A minibinder for a putative nickel-responsive regulator

The binder covers a surface made mostly of beta strands on a putative nickel-responsive regulator from a Candidatus Woesearchaeota archaeon. The site includes the edge of a strand and the adjoining face of the sheet.

Target sequence: MDKVIRTGISFEPKLLKLFDRFIKEKGYTNRSEAISDIIRDRLTHHHEENIVGTIKVIYDQRVGHYSKNVSNLQHDYHCQIVSSMHTYLDHHMCLELIVVKGSVERIRKLLDKVKKTEGVKEAVLLLENKTKK

Starting binder, 73 residues: SRRLRRMKVLVRVHDGDRVREFFATITYFDDIDDLEEVLRILFRHNPDYRVDITLLEDENGEPYAIVDIRRRR

Predicted starting complex, target first:
């Protein structure tokens, strides 16, 4: 039987407004219920094998480290990287989409290394539903 | 053994009568099972939009893709 432990979380105001709308739409009774459910769902899938997903990266090409770091990551994660797509958003901002498959644990490690690369402004993992037809 | 390939992608975003275009480059391994499905994964972002993919070859026999993105009505 688990006791409840209380803690605080900080939110950007616009994100919290969107989250409160989501809570109402999904029928949750409060923020704690919704957050706990989301965390449980994510932790349940943490060790999944053979997931498919996309890492979306937005980076500043004027910072010259991303291309070399991604080349090294493609070498180290060649079993997880299916393909990548690169395009320019403007003269100095670029978008890269990296299609990945494999264990969630390995893909999350790749995501963390991408996030830590200098010049990266955003890096997120978008999971694909494995049962989709 | 597995070789990396690169393909140019012309992306056309349709907004009423206006079309915005940009180029992208996709890098993939030559043993990929379903390149069209990978392209759909890369461009799937909103159920209100339809993604149409056309795979072609240029005059040198090099593959390229056109991806048309249209709002569903």
């Amino acid at each position: 039987m688990d006791k409840v432990i209380r803690t605080g979380i900080s939110f950007e105001p616009k994100l919290l407004k969107l989250f409160d709308r989501f809570i109402k739409e999904k029928g949750y009774t409060n923020r704690s219920e919704a957050i706990s459910d989301i965390i449980r769902d994510r932790l349940t899938h943490h060790h999944e094998e053979n997931i498919v997903g996309t890492i979306k990266v937005i980076y500043d090409q004027r910072v010259g480290h991303y291309s070399k770091n991604v080349s090294n990551l493609q070498h180290d994660y060649h079993c997880q990287i299916v393909s990548s797509m690169h395009t320019y958003l403007d003269h100095h901002m670029c978008l890269e989409l990296i299609v990945v498959k494999g264990s969630v644990e390995r893909i999350r490690k790749l995501l963390d290394k991408v996030k830590k690369t200098e010049g990266v402004k955003e890096a997120v993992l978008l999971l694909e539903n494995k049962t989709k037809k | 053994s597995r070789r990396l390939r690169r393909m140019k992608v012309l992306v056309r975003v349709h907004d009423g009568d206006r079309v915005r275009e940009f180029f992208a480059t996709i890098t993939y391994f030559d043993d990929i099972d379903d390149l069209e499905e990978v392209l759909r994964i890369l461009f799937r972002h909103n159920p209100d939009y339809r993604v149409d993919i056309t795979l072609l070859e240029d005059e040198n026999g090099e593959p390229y893709a056109i991806v048309d993105i249209r709002r569903r009505r």

In the starting model, the binder's second strand pairs with the target, binder T25 and T27 forming backbone hydrogen bonds with target H86 and S84. The binder's first helix lies across target M85, L97 and V99. All structures and effects on binding described here are computed, not measured. Each mutant carries one swap in the binder and is compared with the baseline, the best design up to that point. A swap is carried forward only when it improves on that baseline.

1. If L42K goes into the binder, is the complex more or less stable? Prediction: Less stable. L42, in the first helix, rests against target M85, L97 and V99. With lysine there, the binder cannot be placed reliably, probably because a charge is costly to bury among these nonpolar side chains.

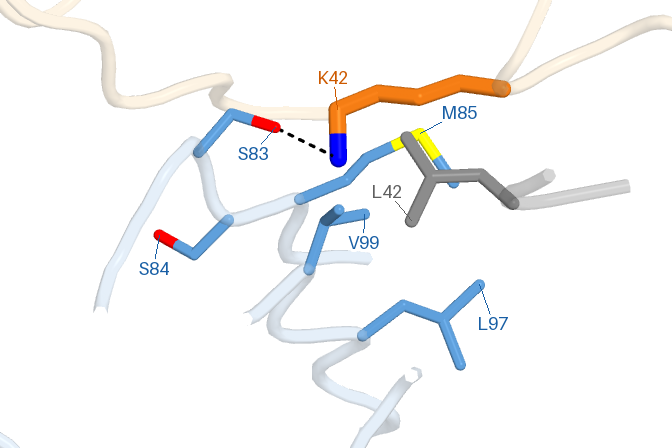
L42K, with the old side chain in gray, the new one in orange, and target S83, S84, M85, L97 and V99 in blue. The close-ups each come from a single predicted structure, whose polar contacts are dashed; the text goes by what most predictions agree on, which may be fewer bonds.

2. Does the I26R mutant bind less well than the baseline? Prediction: Yes, less well. I26 lies in the pairing strand and touches target S83, whereas the mutant has no dependable bound arrangement. A long, charged arginine may be hard to accommodate where the strands meet.

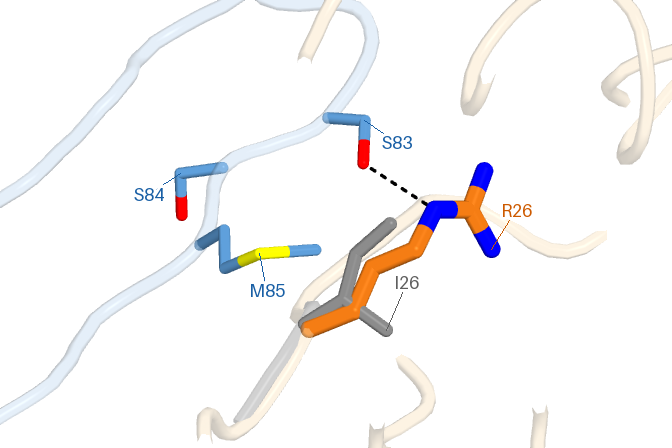
I26R beside target S83, S84 and M85.

3. What does F29W do to binding? Prediction: Improvement. F29, in the second strand, only grazes target H78, I81 and V82. Tryptophan settles against target H78 and V82 and hydrogen-bonds to the backbone of target I81, although binder Y28 eases away from target S83. The larger ring and its NH donor, which phenylalanine lacks, plausibly explain the gain. F29W joins the baseline.

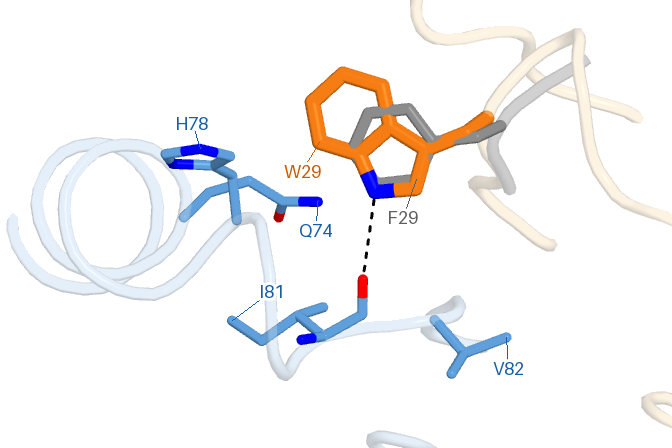
F29W with target Q74, H78, I81 and V82.

4. True or false: F22V boosts affinity for the target? Prediction: False; affinity stays about level. The F22 ring, in the second strand, leans on target T87, which the shorter valine scarcely reaches. That contact appears to contribute little. The baseline keeps F22.

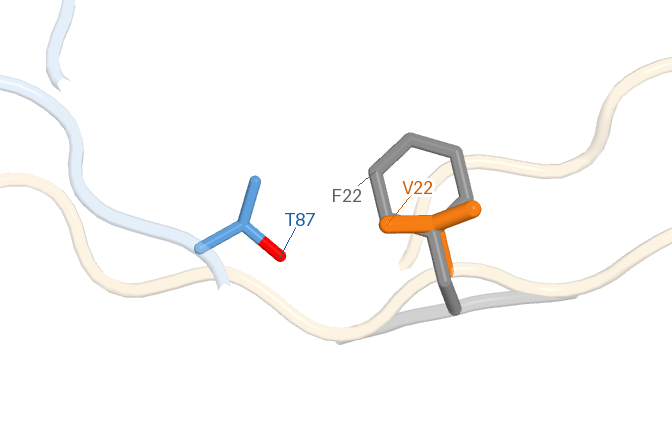
F22V next to target T87.

5. With L42M in the binder, is the complex more or less stable? Prediction: More stable. Methionine retains leucine's contacts with target M85, L97 and V99 and also reaches target S83 and S84, while binder W29 loosens against target H78 and V82. A flexible, unbranched chain seems to fit this patch well, provided it is uncharged, unlike lysine. L42M is carried forward with F29W.

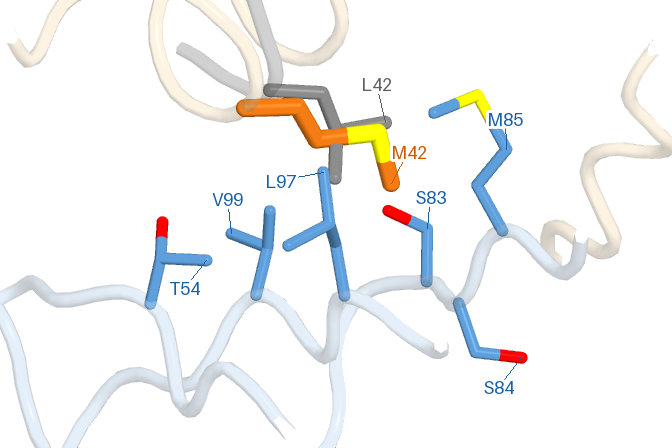
L42M among target T54, S83, S84, M85, L97 and V99.

6. Does the Y28Q mutant bind less well than the baseline? Prediction: Yes, less well. Y28, in the second strand, only brushes target V82 and S83. Glutamine sits against target S83 and hydrogen-bonds to it. Elsewhere, binder W29 and I32 gain contact with target H78 and V82 respectively, but binder V38 loses target V99. That loss, or the removal of a ring that favors strand structure, may outweigh the gains.

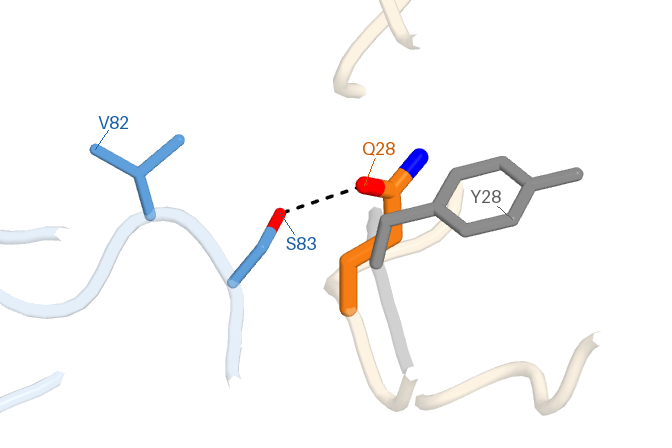
Y28Q with target V82 and S83.

7. What verdict describes the effect of R44K on binding? Prediction: Decline. In the loop after the first helix, either residue forms a salt bridge with target E128. The mutant even adds contact between binder W29 and target V82, and a backbone hydrogen bond between binder I41 and target T54. The contacts do not explain the decline.

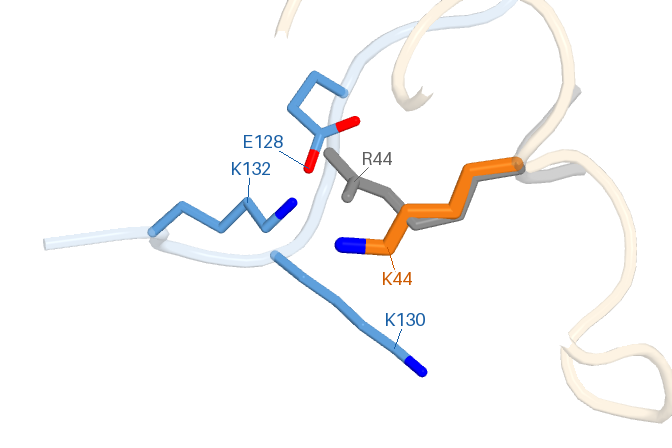
R44K near target E128, K130 and K132.

8. True or false: R2E raises the binder's affinity? Prediction: False; affinity goes down. This loop position near the binder's N-terminus has only a glancing contact with target H78 before and after. Reversing the charge could matter at longer range, but no direct contact accounts for the result.

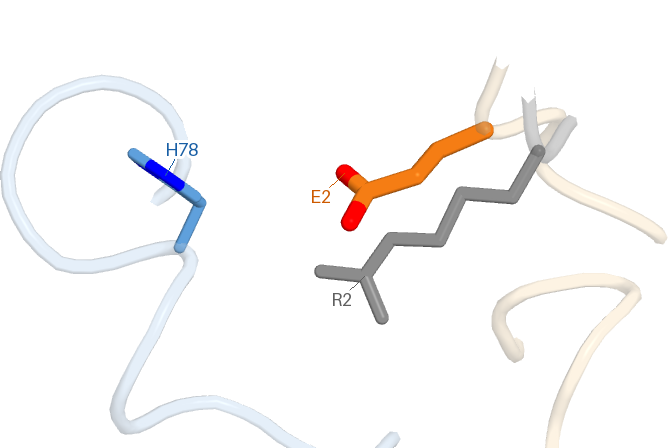
R2E and target H78.

9. If F23Y goes into the binder, is the complex more or less stable? Prediction: About equally stable. Either residue makes a backbone hydrogen bond with target T87 from the second strand, so the added hydroxyl seems to have little to do. Binder W29 gains contact with target V82 without evident benefit. F23 stays.

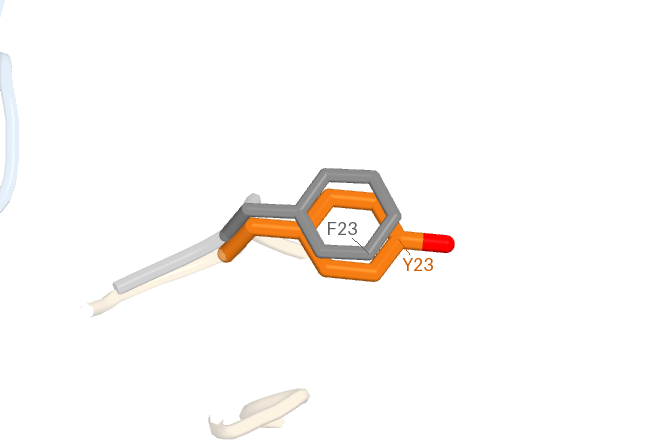
F23Y, with no target residue close enough to be drawn.

10. Does the A24Y mutant bind less well than the baseline? Prediction: Yes, far less well. The small methyl group of A24 sits against target M85 in the paired stretch of strand. With tyrosine, no convincing complex emerges, which suggests that the ring has no room and obstructs the pairing.

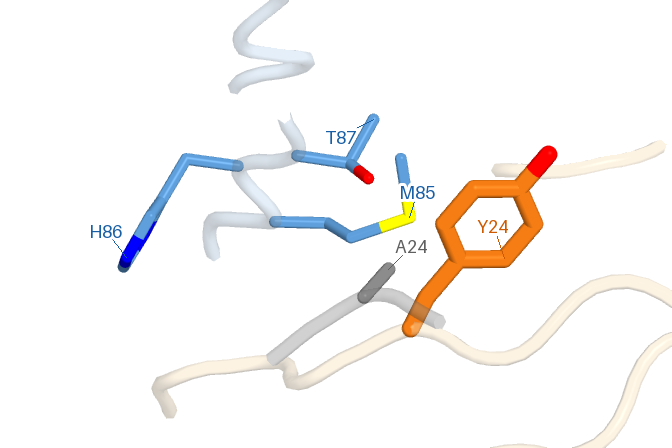
A24Y alongside target M85, H86 and T87.

11. Briefly, what does F43Y do to binding? Prediction: A steep decline. F43, in the first helix, contacts target M85, and tyrosine does too, so the contacts alone give no reason. One possibility is that the hydroxyl ends up in nonpolar surroundings without a hydrogen-bond partner.

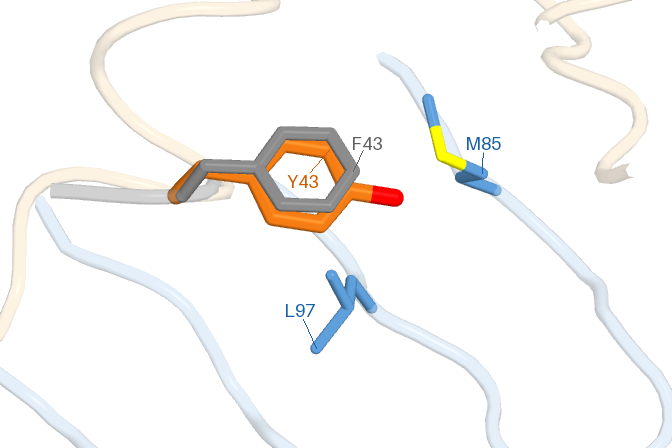
F43Y with target M85 and L97.

12. True or false: V11I boosts affinity for the target? Prediction: True, affinity goes up. V11, in the first strand, makes no lasting contact with the target, but isoleucine reaches target M85. Binder A24 gains target T87 and binder F43 gains target L97, while binder F22 loses target T87. The extra carbon probably fills a gap in the nonpolar interface. V11I joins F29W+L42M in the baseline.

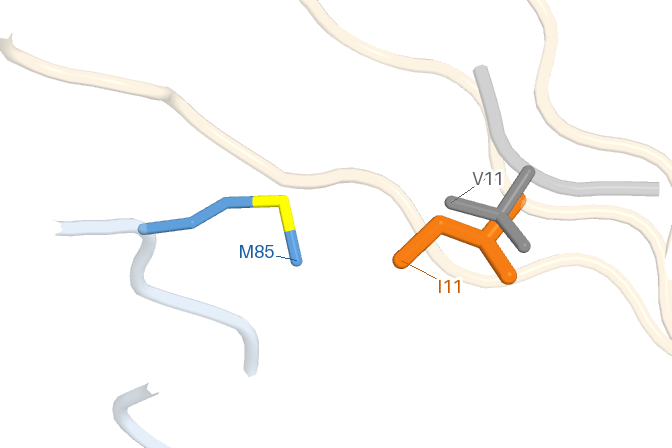
V11I beside target M85.

13. With A24L in the binder, is the complex more or less stable? Prediction: Much less stable. A24 now nestles against target M85 and T87, and leucine leaves the binder's placement uncertain. Since nonpolar leucine fares badly as tyrosine does, size is the likely problem.

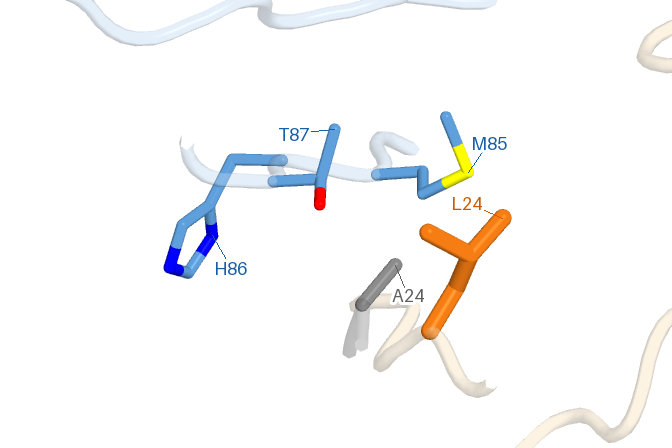
A24L with target M85, H86 and T87.

14. Does the R2G mutant bind less well than the baseline? Prediction: Yes, less well. Arginine's faint contact with target H78 disappears, and glycine makes no steady contact of its own. Glutamate keeps that contact and also falls behind, so losing the positive charge may be the shared cause, though the contacts cannot confirm it.

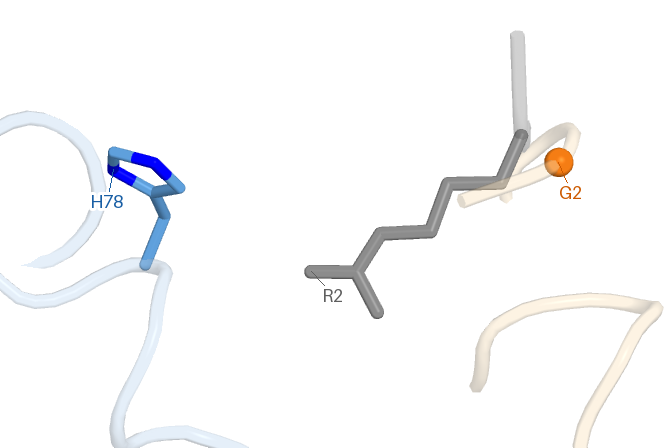
R2G and target H78.

15. In brief, how does I41N affect binding? Prediction: A large decline. I41, in the first helix, presses against target V99 and E128 and makes a backbone hydrogen bond with target T54. The asparagine mutant has no well-defined position on the target. A polar amide is probably a poor cover for this part of the sheet, and it also suits a helix less well.

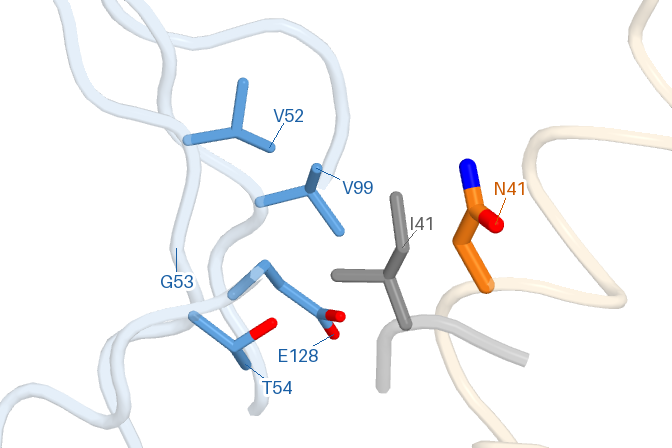
I41N among target V52, G53, T54, V99 and E128.

16. True or false: V38I raises the binder's affinity? Prediction: False; affinity stays roughly level. V38, in the first helix, touches target V99, and isoleucine extends that contact to target V82. There appears to be room for the extra carbon but, unlike at binder position 11, little reward. V38 remains.

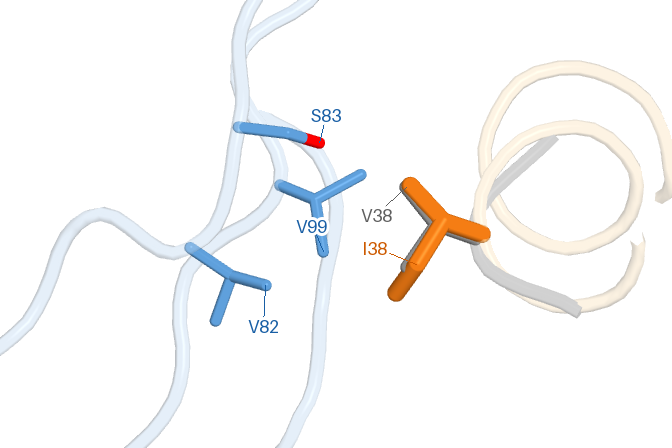
V38I with target V82, S83 and V99.

17. If I11E goes into the binder, is the complex more or less stable? Prediction: Far less stable. I11 lies against target M85, and with glutamate the model cannot settle on a binding arrangement. Together with the valine comparison, this suggests a nonpolar space that benefits from filling and does not tolerate a buried charge.

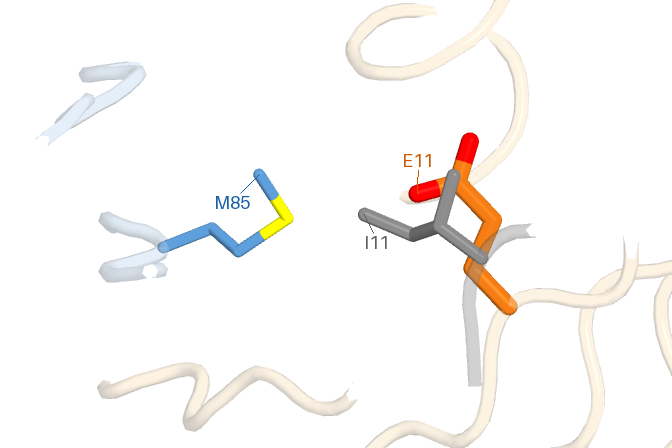
I11E next to target M85.

18. Does the I26V mutant bind less well than the baseline? Prediction: No, about as well. In this baseline I26 contacts target M85. Valine preserves that contact, although binder V9 loses its own with the same residue. Both side chains are nonpolar, beta-branched and suited to strands, which may be why valine is tolerated where arginine is not. I26 is retained.

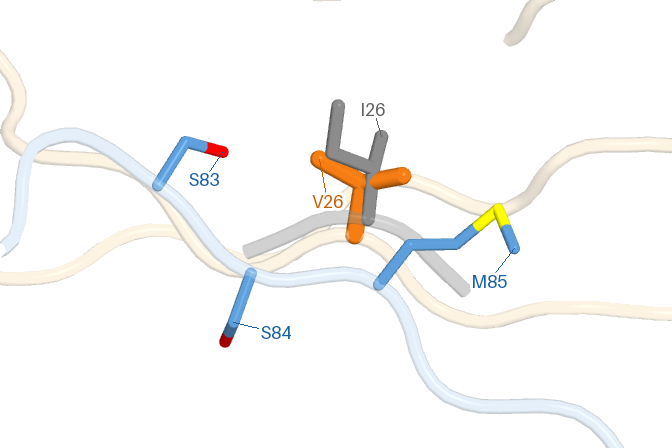
I26V beside target S83, S84 and M85.

19. What does Y28N do to binding? Prediction: A sharp decline. Asparagine trades tyrosine's light touch on target V82 and S83 for a hydrogen bond to target S83, and binder V38 loses target V99. Glutamine shows the same bond and the same loss, so tyrosine may act indirectly, supporting the binder's shape and the seating of its helix.

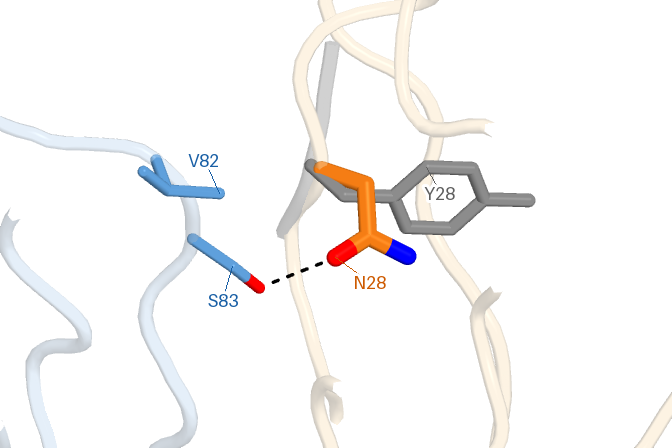
Y28N with target V82 and S83.

The best design in the series is V11I+F29W+L42M. It is predicted to bind far better than the starting binder, and its interface is modelled with confidence.

Final binder: SRRLRRMKVLIRVHDGDRVREFFATITYWDDIDDLEEVLRIMFRHNPDYRVDITLLEDENGEPYAIVDIRRRR

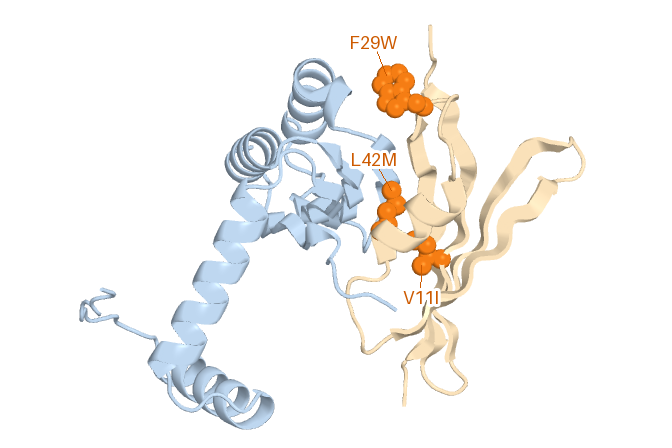
The whole final complex, with the target in pale blue, the binder in pale orange, and the side chains changed by V11I+F29W+L42M as orange spheres.

For this target, the predictions favor a binder that pairs a strand with target S84 to T87 and covers target M85, L97 and V99 with nonpolar side chains. Binder F23, T25 and T27 supply the backbone hydrogen bonds. Along that strand, the preference is for a small alanine at 24, isoleucine or valine at 26, tyrosine at 28, and tryptophan at 29, where it can bond to the backbone of target I81.

Over the sheet, the predictions favor isoleucine at binder positions 11 and 41, methionine at 42 and phenylalanine at 43. Arginine is preferred at binder position 44, opposite target E128, and at position 2, although the contacts explain neither preference. Binder positions 22, 23 and 38 accept the swaps tried with little computed change.

The predictions argue against bulk at binder position 24, charged or polar replacements at 11, 26, 41 and 42, and even an added hydroxyl at 43. They also disfavor an amide side chain at 28, where a new hydrogen bond to the target comes with weaker expected binding.